# Fitting a minibinder to a Claviceps protein domain

The starting design is a 69-residue minibinder that lays two helices against a Claviceps protein containing a NACHT-NTPase and P-loop NTPases N-terminal domain. Every structure and outcome here is a computer prediction, not a measurement.

Target sequence: MKFSSIISALTPASPELDAITDVLRQVQGRVDNLCAVIKENGPAIAPLVEAFHLIASTITCGIETISALDKLSFTSSLLLGGPVSELKDQAQLLSDSLLEVKPQIDAQGDTGIVGKQAAAARQAAQSLIEIVVEKVSSKAQSQARQEAEGIVEILSHLEASFSSDQQDAKLGDTGKGETGPE

Starting binder: MSDKEELLLKLFKALNGRFRNEKREARREIREHLPPDKRYELLKRLNEAFEETFYSMMREVIKEVLRED

The predicted pose of the binder on its target:
């Protein structure tokens, strides 16, 4: 039995918190699935792209679910930080996993494909985070936004690592104004 | 209730800050001492354990701060 299962069993009922938590955990599961795909298949591009698409479609469905909810209470807004932080941690594990196989992805000529998938994931994550923060109690929104934007930051650095390494440097003498790679 | 909410937010921020520092240090130790192929599962378990521990504690803190006699 996982610690998260025990904590959930002890939580007083909050349908809005449960619904948002469920969406975030579904997204986390898709991100974990992509990590598993990398571990089992290495840099094979077709399963990578498929797993990225599952993340995006899960986020799209989740945004619709969350949009329909009432706002969270203050205490539920604080407790929402748990699922948000777990998703952030999973996103960091994905970034680590992709960057470790990046030389192999580059050798295959697939750098741009992965960069486009990371960009789509960042855009989807930004939309998800915006709707989640809108449901947070106004007194806790600044804290929630700060925590949730870490997910976008991780995905932005991943995107930059796969998007700008080769093409932009060849096209001109203008300096790049983009965030550096991580 | 507003005063209690303000206290809860302050306690949350203070405790979260300490937990994030300890979590970050533990993750750094894992990365320093294990090869990449052994890090993923341990980091995943560590992340889960820290978050579960922190939020179990926060539920007790919320309960105590909001308790009426």
């Amino acid at each position: 039995m996982k610690f998260s299962s025990i904590i959930s069993a002890l939580t007083p009922a909050s349908p809005e918190l449960d619904a948002i938590t469920d969406v975030l955990r579904q997204v986390q599961g898709r991100v974990d699935n992509l990590c598993a795909v990398i571990k089992e298949n290495g840099p094979a591009i077709a399963p990578l792209v498929e797993a990225f698409h599952l993340i995006a479609s899960t986020i799209t469905c989740g945004i619709e679910t969350i949009s329909a909810l009432d706002k969270l209470s203050f205490t539920s807004s604080l407790l929402l930080g748990g699922p948000v932080s777990e998703l952030k941690d999973q996103a960091q594990l994905l970034s680590d996993s992709l960057l470790e196989v990046k030389p192999q992805i580059d050798a295959q000529g697939d750098t741009g494909i992965v960069g486009k998938q990371a960009a789509a994931a960042r855009q989807a994550a930004q939309s998800l985070i915006e709707i989640v923060v809108e449901k947070v109690s106004s007194k806790a929104q600044s804290q929630a936004r700060q925590e949730a934007e870490g997910i976008v930051e991780i995905l932005s650095h991943l995107e930059a690592s796969f998007s700008s390494d080769q093409q932009d440097a060849k096209l001109g003498d203008t300096g790049k104004g983009e965030t550096g790679p991580e | 209730m507003s005063d209690k909410e303000e206290l809860l937010l302050k306690l949350f921020k203070a405790l979260n800050g300490r937990f994030r520092n300890e979590k970050r240090e533990a993750r750094r130790e894992i990365r320093e001492h294990l090869p990449p192929d052994k890090r993923y599962e341990l980091l995943k378990r560590l992340n889960e354990a820290f978050e579960e521990t922190f939020y179990s504690m926060m539920r007790e803190v919320i309960k105590e701060v909001l308790r009426e006699d």

At one end of the interface, binder Leu8, Phe12, Tyr55 and Ile62 cover a largely nonpolar target patch around Phe74, Leu78 and Leu79. At the other, binder Tyr40 and Leu43 rest on target Leu93, amid salt bridges to the target's acidic residues. Each trial makes replacements in the template, the best design so far.

## 1. Is predicted binding preserved, improved or reduced by Glu5 to Asp, Phe12 to Gln and Glu52 to Ile?

Greatly reduced. Asp5 keeps the salt bridge to target Lys139, and Ile52 only grazes the target. Gln12 still meets target Leu78 and adds hydrogen bonds, but the binder shifts and loses contacts elsewhere. Putting a polar group against a leucine may be costly, though no replacement is isolated.

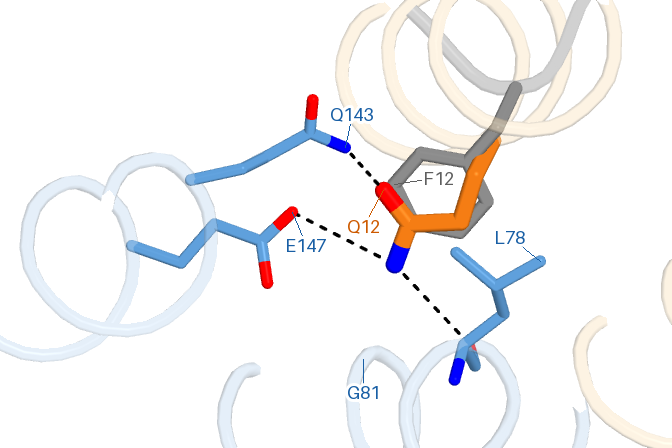
Phe12 to Gln near target Leu78, Gln143 and Glu147, with the old side chain gray, the new one orange and target residues blue. These views use one predicted model apiece and draw its polar contacts as dashes; the text follows the consensus of the predictions, so the two can differ.

## 2. What happens to modelled binding with Glu5 to Gln, Arg31 to Lys and Tyr40 to Glu?

It gets much weaker, and the binder cannot be placed reliably. In the template, Tyr40 hydrogen-bonds to target Asp32 and Gln90 and lies against Cys35 and Leu93. Glutamate would remove that ring and bring negative charge near Asp32, making it the likeliest culprit of the three.

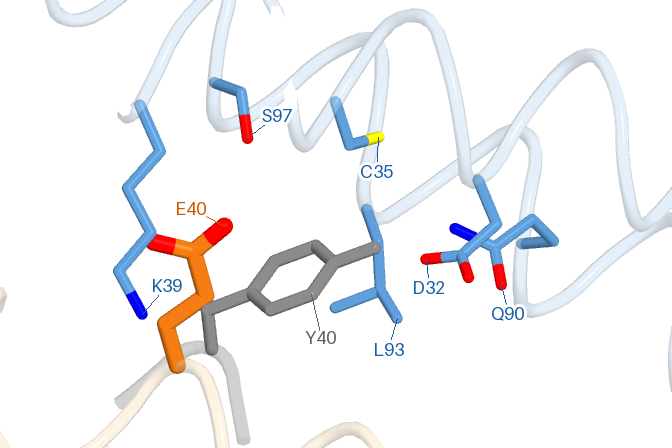
Tyr40 to Glu, overlaid on the earlier pose, near target Asp32, Cys35, Gln90 and Leu93.

## 3. Is the variant with Leu9 to Tyr, Lys13 to Tyr and Arg27 to Leu a stronger predicted binder?

No, it is far weaker, with no trustworthy pose. Leucine cannot reproduce Arg27's salt bridge to target Asp89, and the tyrosines may crowd the area around target Phe74 and Gln143. Either explanation remains an inference.

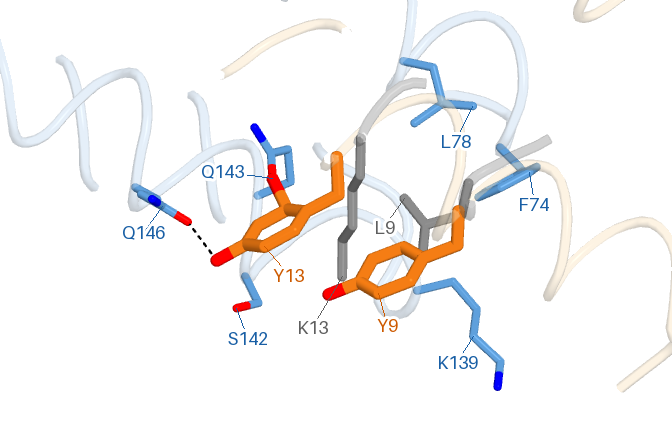
Leu9 to Tyr and Lys13 to Tyr near target Phe74, Leu78, Lys139 and Gln143.

## 4. Which direction does computed binding move with Glu51 to Asn?

Upward. Glu51 hydrogen-bonds to target Ser85 but sits close to the like-charged Asp89. Neutral Asn51 hydrogen-bonds to both, apparently turning repulsion into attraction, although binder Arg39 loses its salt bridge to target Glu100. This variant becomes the template.

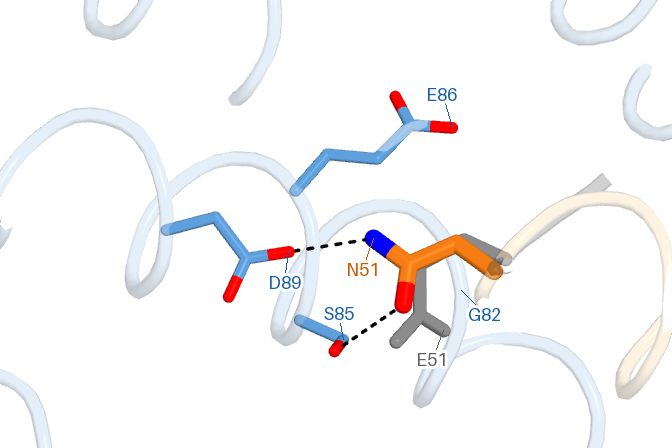
Glu51 to Asn beside target Ser85, Glu86 and Asp89.

## 5. Is predicted binding preserved, improved or reduced by Glu5 to Thr, Lys13 to Ser and Arg31 to Gly?

Reduced. Thr5 still touches target Phe74 but loses the salt bridge to Lys139, and Gly31 gives up the one to Asp96. Ser13, like the lysine, only brushes target Gln143. The lost charge pairs could explain the decline, as could glycine's tendency to loosen a helix.

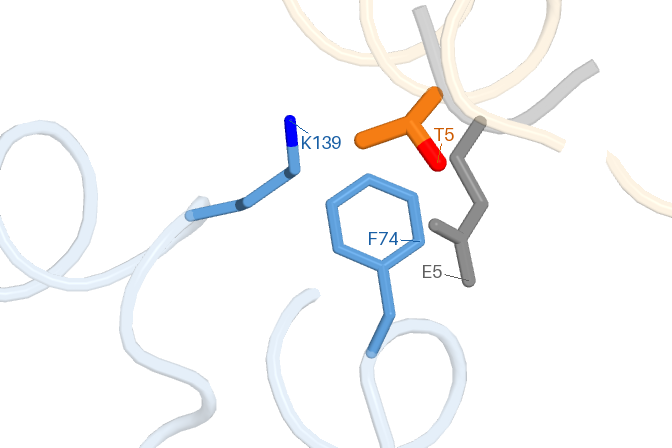
Glu5 to Thr beside target Phe74 and Lys139.

## 6. What happens to modelled binding with Arg20 to Glu?

It is roughly unchanged. Reversing the charge turns an unfavorable approach to target Lys88 into a salt bridge. Binder Asn16 meanwhile loses its hydrogen bond to target Glu147, which may offset the gain. The template stays.

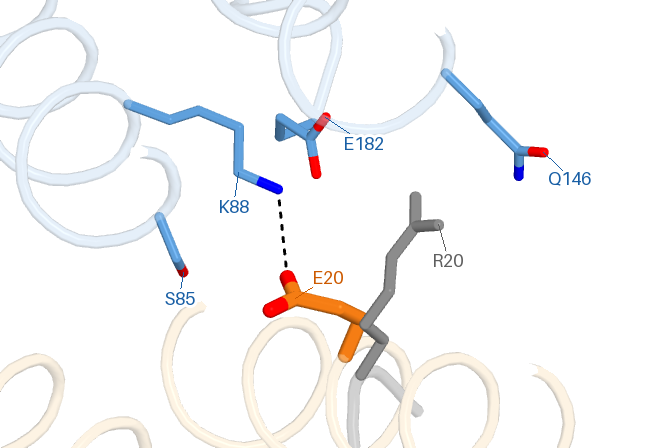
Arg20 to Glu near target Ser85 and Lys88.

## 7. Is the variant with Phe12 to Tyr, Arg24 to Phe and Glu52 to Asp a stronger predicted binder?

No, it binds about as well. Tyr12 keeps the ring's contacts and adds a hydrogen bond to target Glu147, while Phe24 meets Gly180 and Pro181 in the target's tail. Asp52 lands near the like-charged target Glu86, so gains and losses may cancel. None is carried forward.

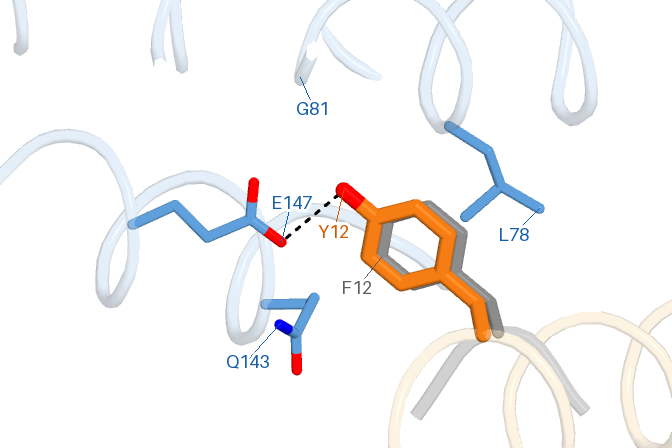
Phe12 to Tyr among target Leu78, Gly81, Gln143 and Glu147.

## 8. Which direction does computed binding move with Asn16 to Val?

Nowhere; it stays flat. Valine rests against target Glu147 but cannot hydrogen-bond to it as asparagine does. That bond therefore seems dispensable, and the template keeps Asn16.

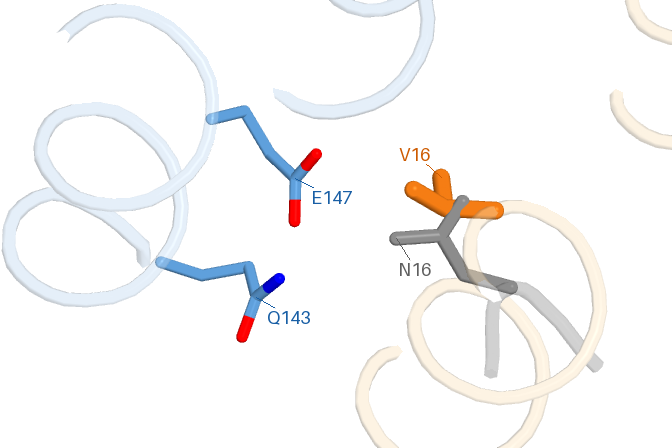
Asn16 to Val beside target Gln143 and Glu147.

## 9. Is predicted binding preserved, improved or reduced by Phe12 to Val?

Preserved. The smaller side chain loses target Gln143 and Glu147 but holds Leu78. The binder shifts, bringing its Leu8 onto target Leu78 and its Leu9 onto Phe74, which may compensate. A ring appears optional here, though the template retains it.

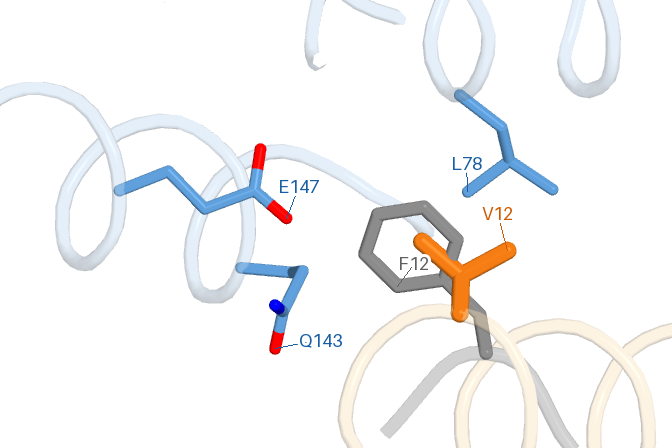
Phe12 to Val near target Leu78, Gln143 and Glu147.

## 10. What happens to modelled binding with Arg24 to Lys, Arg31 to Tyr and Glu52 to Ser?

Very little, and the template stands. Tyr31 exchanges the salt bridge to target Asp96 for a hydrogen bond and close contact, suggesting that this position need not be charged. Lys24 and Ser52 make no lasting contact with the target.

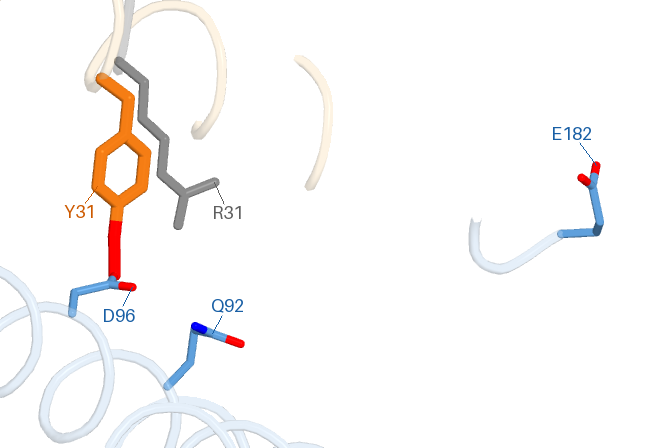
Arg31 to Tyr near target Gln92 and Asp96.

## 11. Is the Met1 to Glu variant a stronger predicted binder?

No, it is about the same and is set aside. Met1 leans on target Lys139, whereas glutamate forms no stable contact despite its complementary charge. The chain's end may be too mobile to matter.

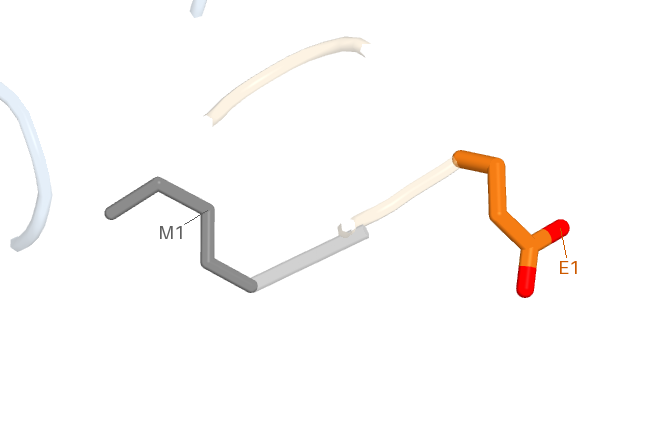
Met1 to Glu, with the old binder overlaid on the new pose and no target residue close enough to draw.

## 12. Which direction does computed binding move with Phe12 to Tyr, Arg24 to Ala and Pro36 to Lys?

It stays level. Tyr12 again hydrogen-bonds to target Glu147, but binder Asn16 stops doing so. Ala24 is out of contact, and Lys36 touches target Glu100 as proline does, without a salt bridge. The template is unchanged.

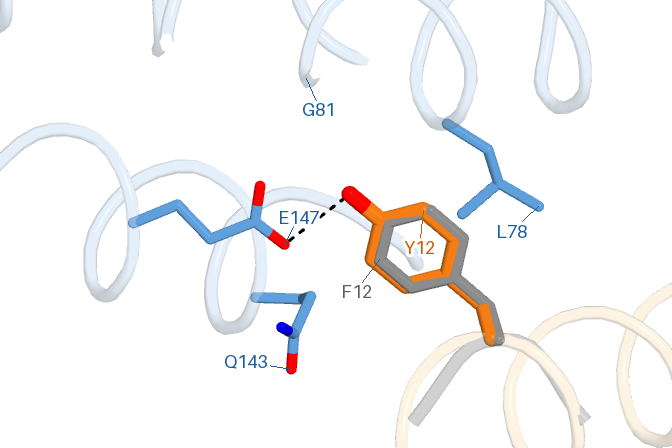
Phe12 to Tyr near target Leu78, Gln143 and Glu147.

## 13. Is predicted binding preserved, improved or reduced by Leu43 to Met?

Preserved. Both side chains lie against target Leu93, which seems content with either nonpolar partner. Leu43 stays in the template.

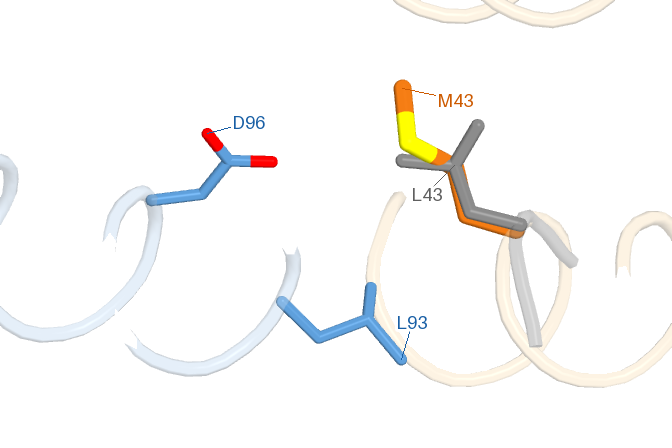
Leu43 to Met beside target Leu93 and Asp96.

## 14. What happens to modelled binding with Ser2 to Lys, Phe12 to Leu and Ile62 to Gln?

It gets much weaker. Lys2 loses serine's faint contact with target Lys139. Leu12 keeps target Gln143 but loses Leu78 and Glu147, while polar Gln62 leaves Leu79 for Leu78. Since valine is tolerated at position 12, size alone is an unlikely explanation. Poorer nonpolar cover of the two target leucines is plausible, but no replacement is isolated.

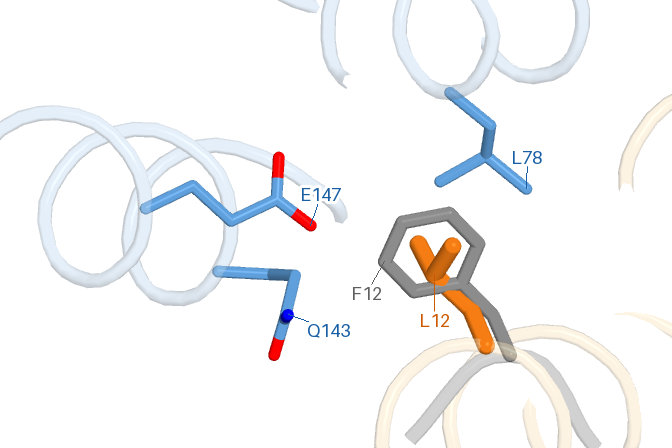
Phe12 to Leu near target Leu78, Gln143 and Glu147.

## 15. Is the variant with Phe12 to Tyr, Arg20 to Glu and Tyr55 to Thr a stronger predicted binder?

Yes, stronger. Tyr12 hydrogen-bonds to target Glu147 and also reaches Gly81. Glu20 pairs with target Lys88 and hydrogen-bonds to Ser85, despite nearby Asp89. Thr55 only skims target Leu79 and Gly82, where tyrosine sat closely.

Earlier variants with Tyr12 or Glu20 bring no predicted gain, so the smaller residue at 55 may let them settle better. Thr55 is never tested alone, however, and the credit belongs to the combination. All three enter the template.

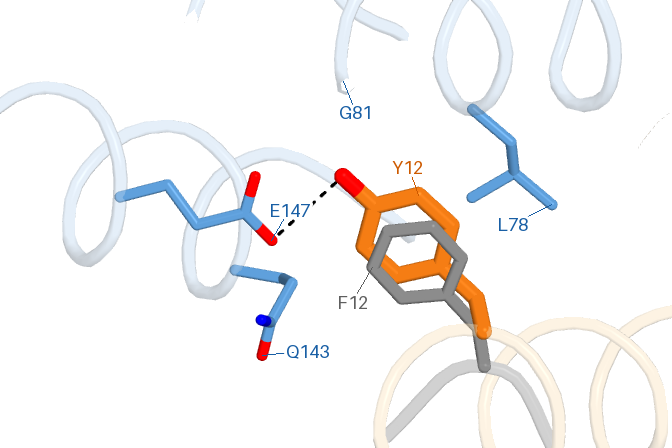
Phe12 to Tyr with target Leu78, Gly81, Gln143 and Glu147.

## 16. Which direction does computed binding move with Lys13 to Leu?

It holds steady. Leucine touches target Gln143 as lysine does, so the charge seems unimportant to this contact. The template keeps Lys13.

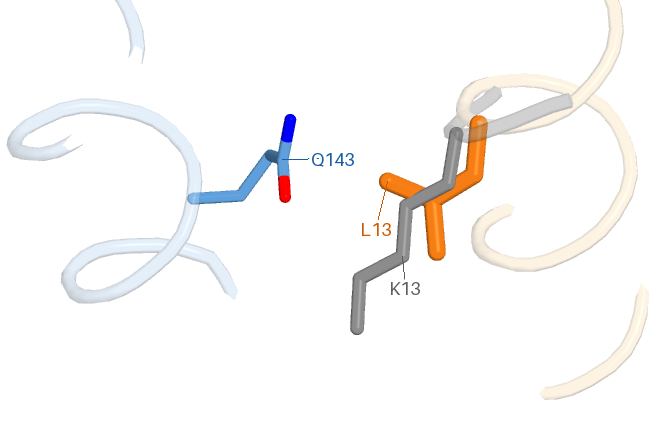
Lys13 to Leu beside target Gln143.

## What does this target want from a binder?

The best design comes from trial 15. It carries Tyr12, Glu20, Asn51 and Thr55, and is predicted to bind far better than the start, with a confidently modelled interface.

Final binder: MSDKEELLLKLYKALNGRFENEKREARREIREHLPPDKRYELLKRLNEAFNETFTSMMREVIKEVLRED

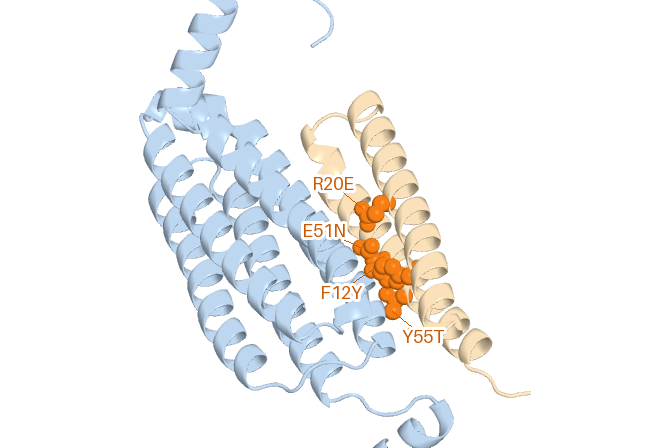
The final complex, with the target pale blue, the binder pale orange and side chains that differ from the start as orange spheres.

The predictions favor nonpolar cover for target Phe74, Leu78 and Leu79, supplied by binder Leu8, Met58, Ile62 and position 12, where tyrosine, phenylalanine or valine can serve. Around target Leu93, they favor keeping binder Tyr40 and either leucine or methionine at 43.

Near target Asp89, the clearest lesson is to prefer a neutral hydrogen-bonding residue, Asn51, to glutamate. The favored design also sets binder Lys23, Arg27, Arg31 and Lys44 against the target's aspartates, and combines Glu20, facing target Lys88, with Tyr12 and a small Thr55.

The predictions argue against glutamine at binder positions 12 or 62, an acid at 40, and stripping away several salt bridges at once. These cautions are tentative, because each comes from replacements made together.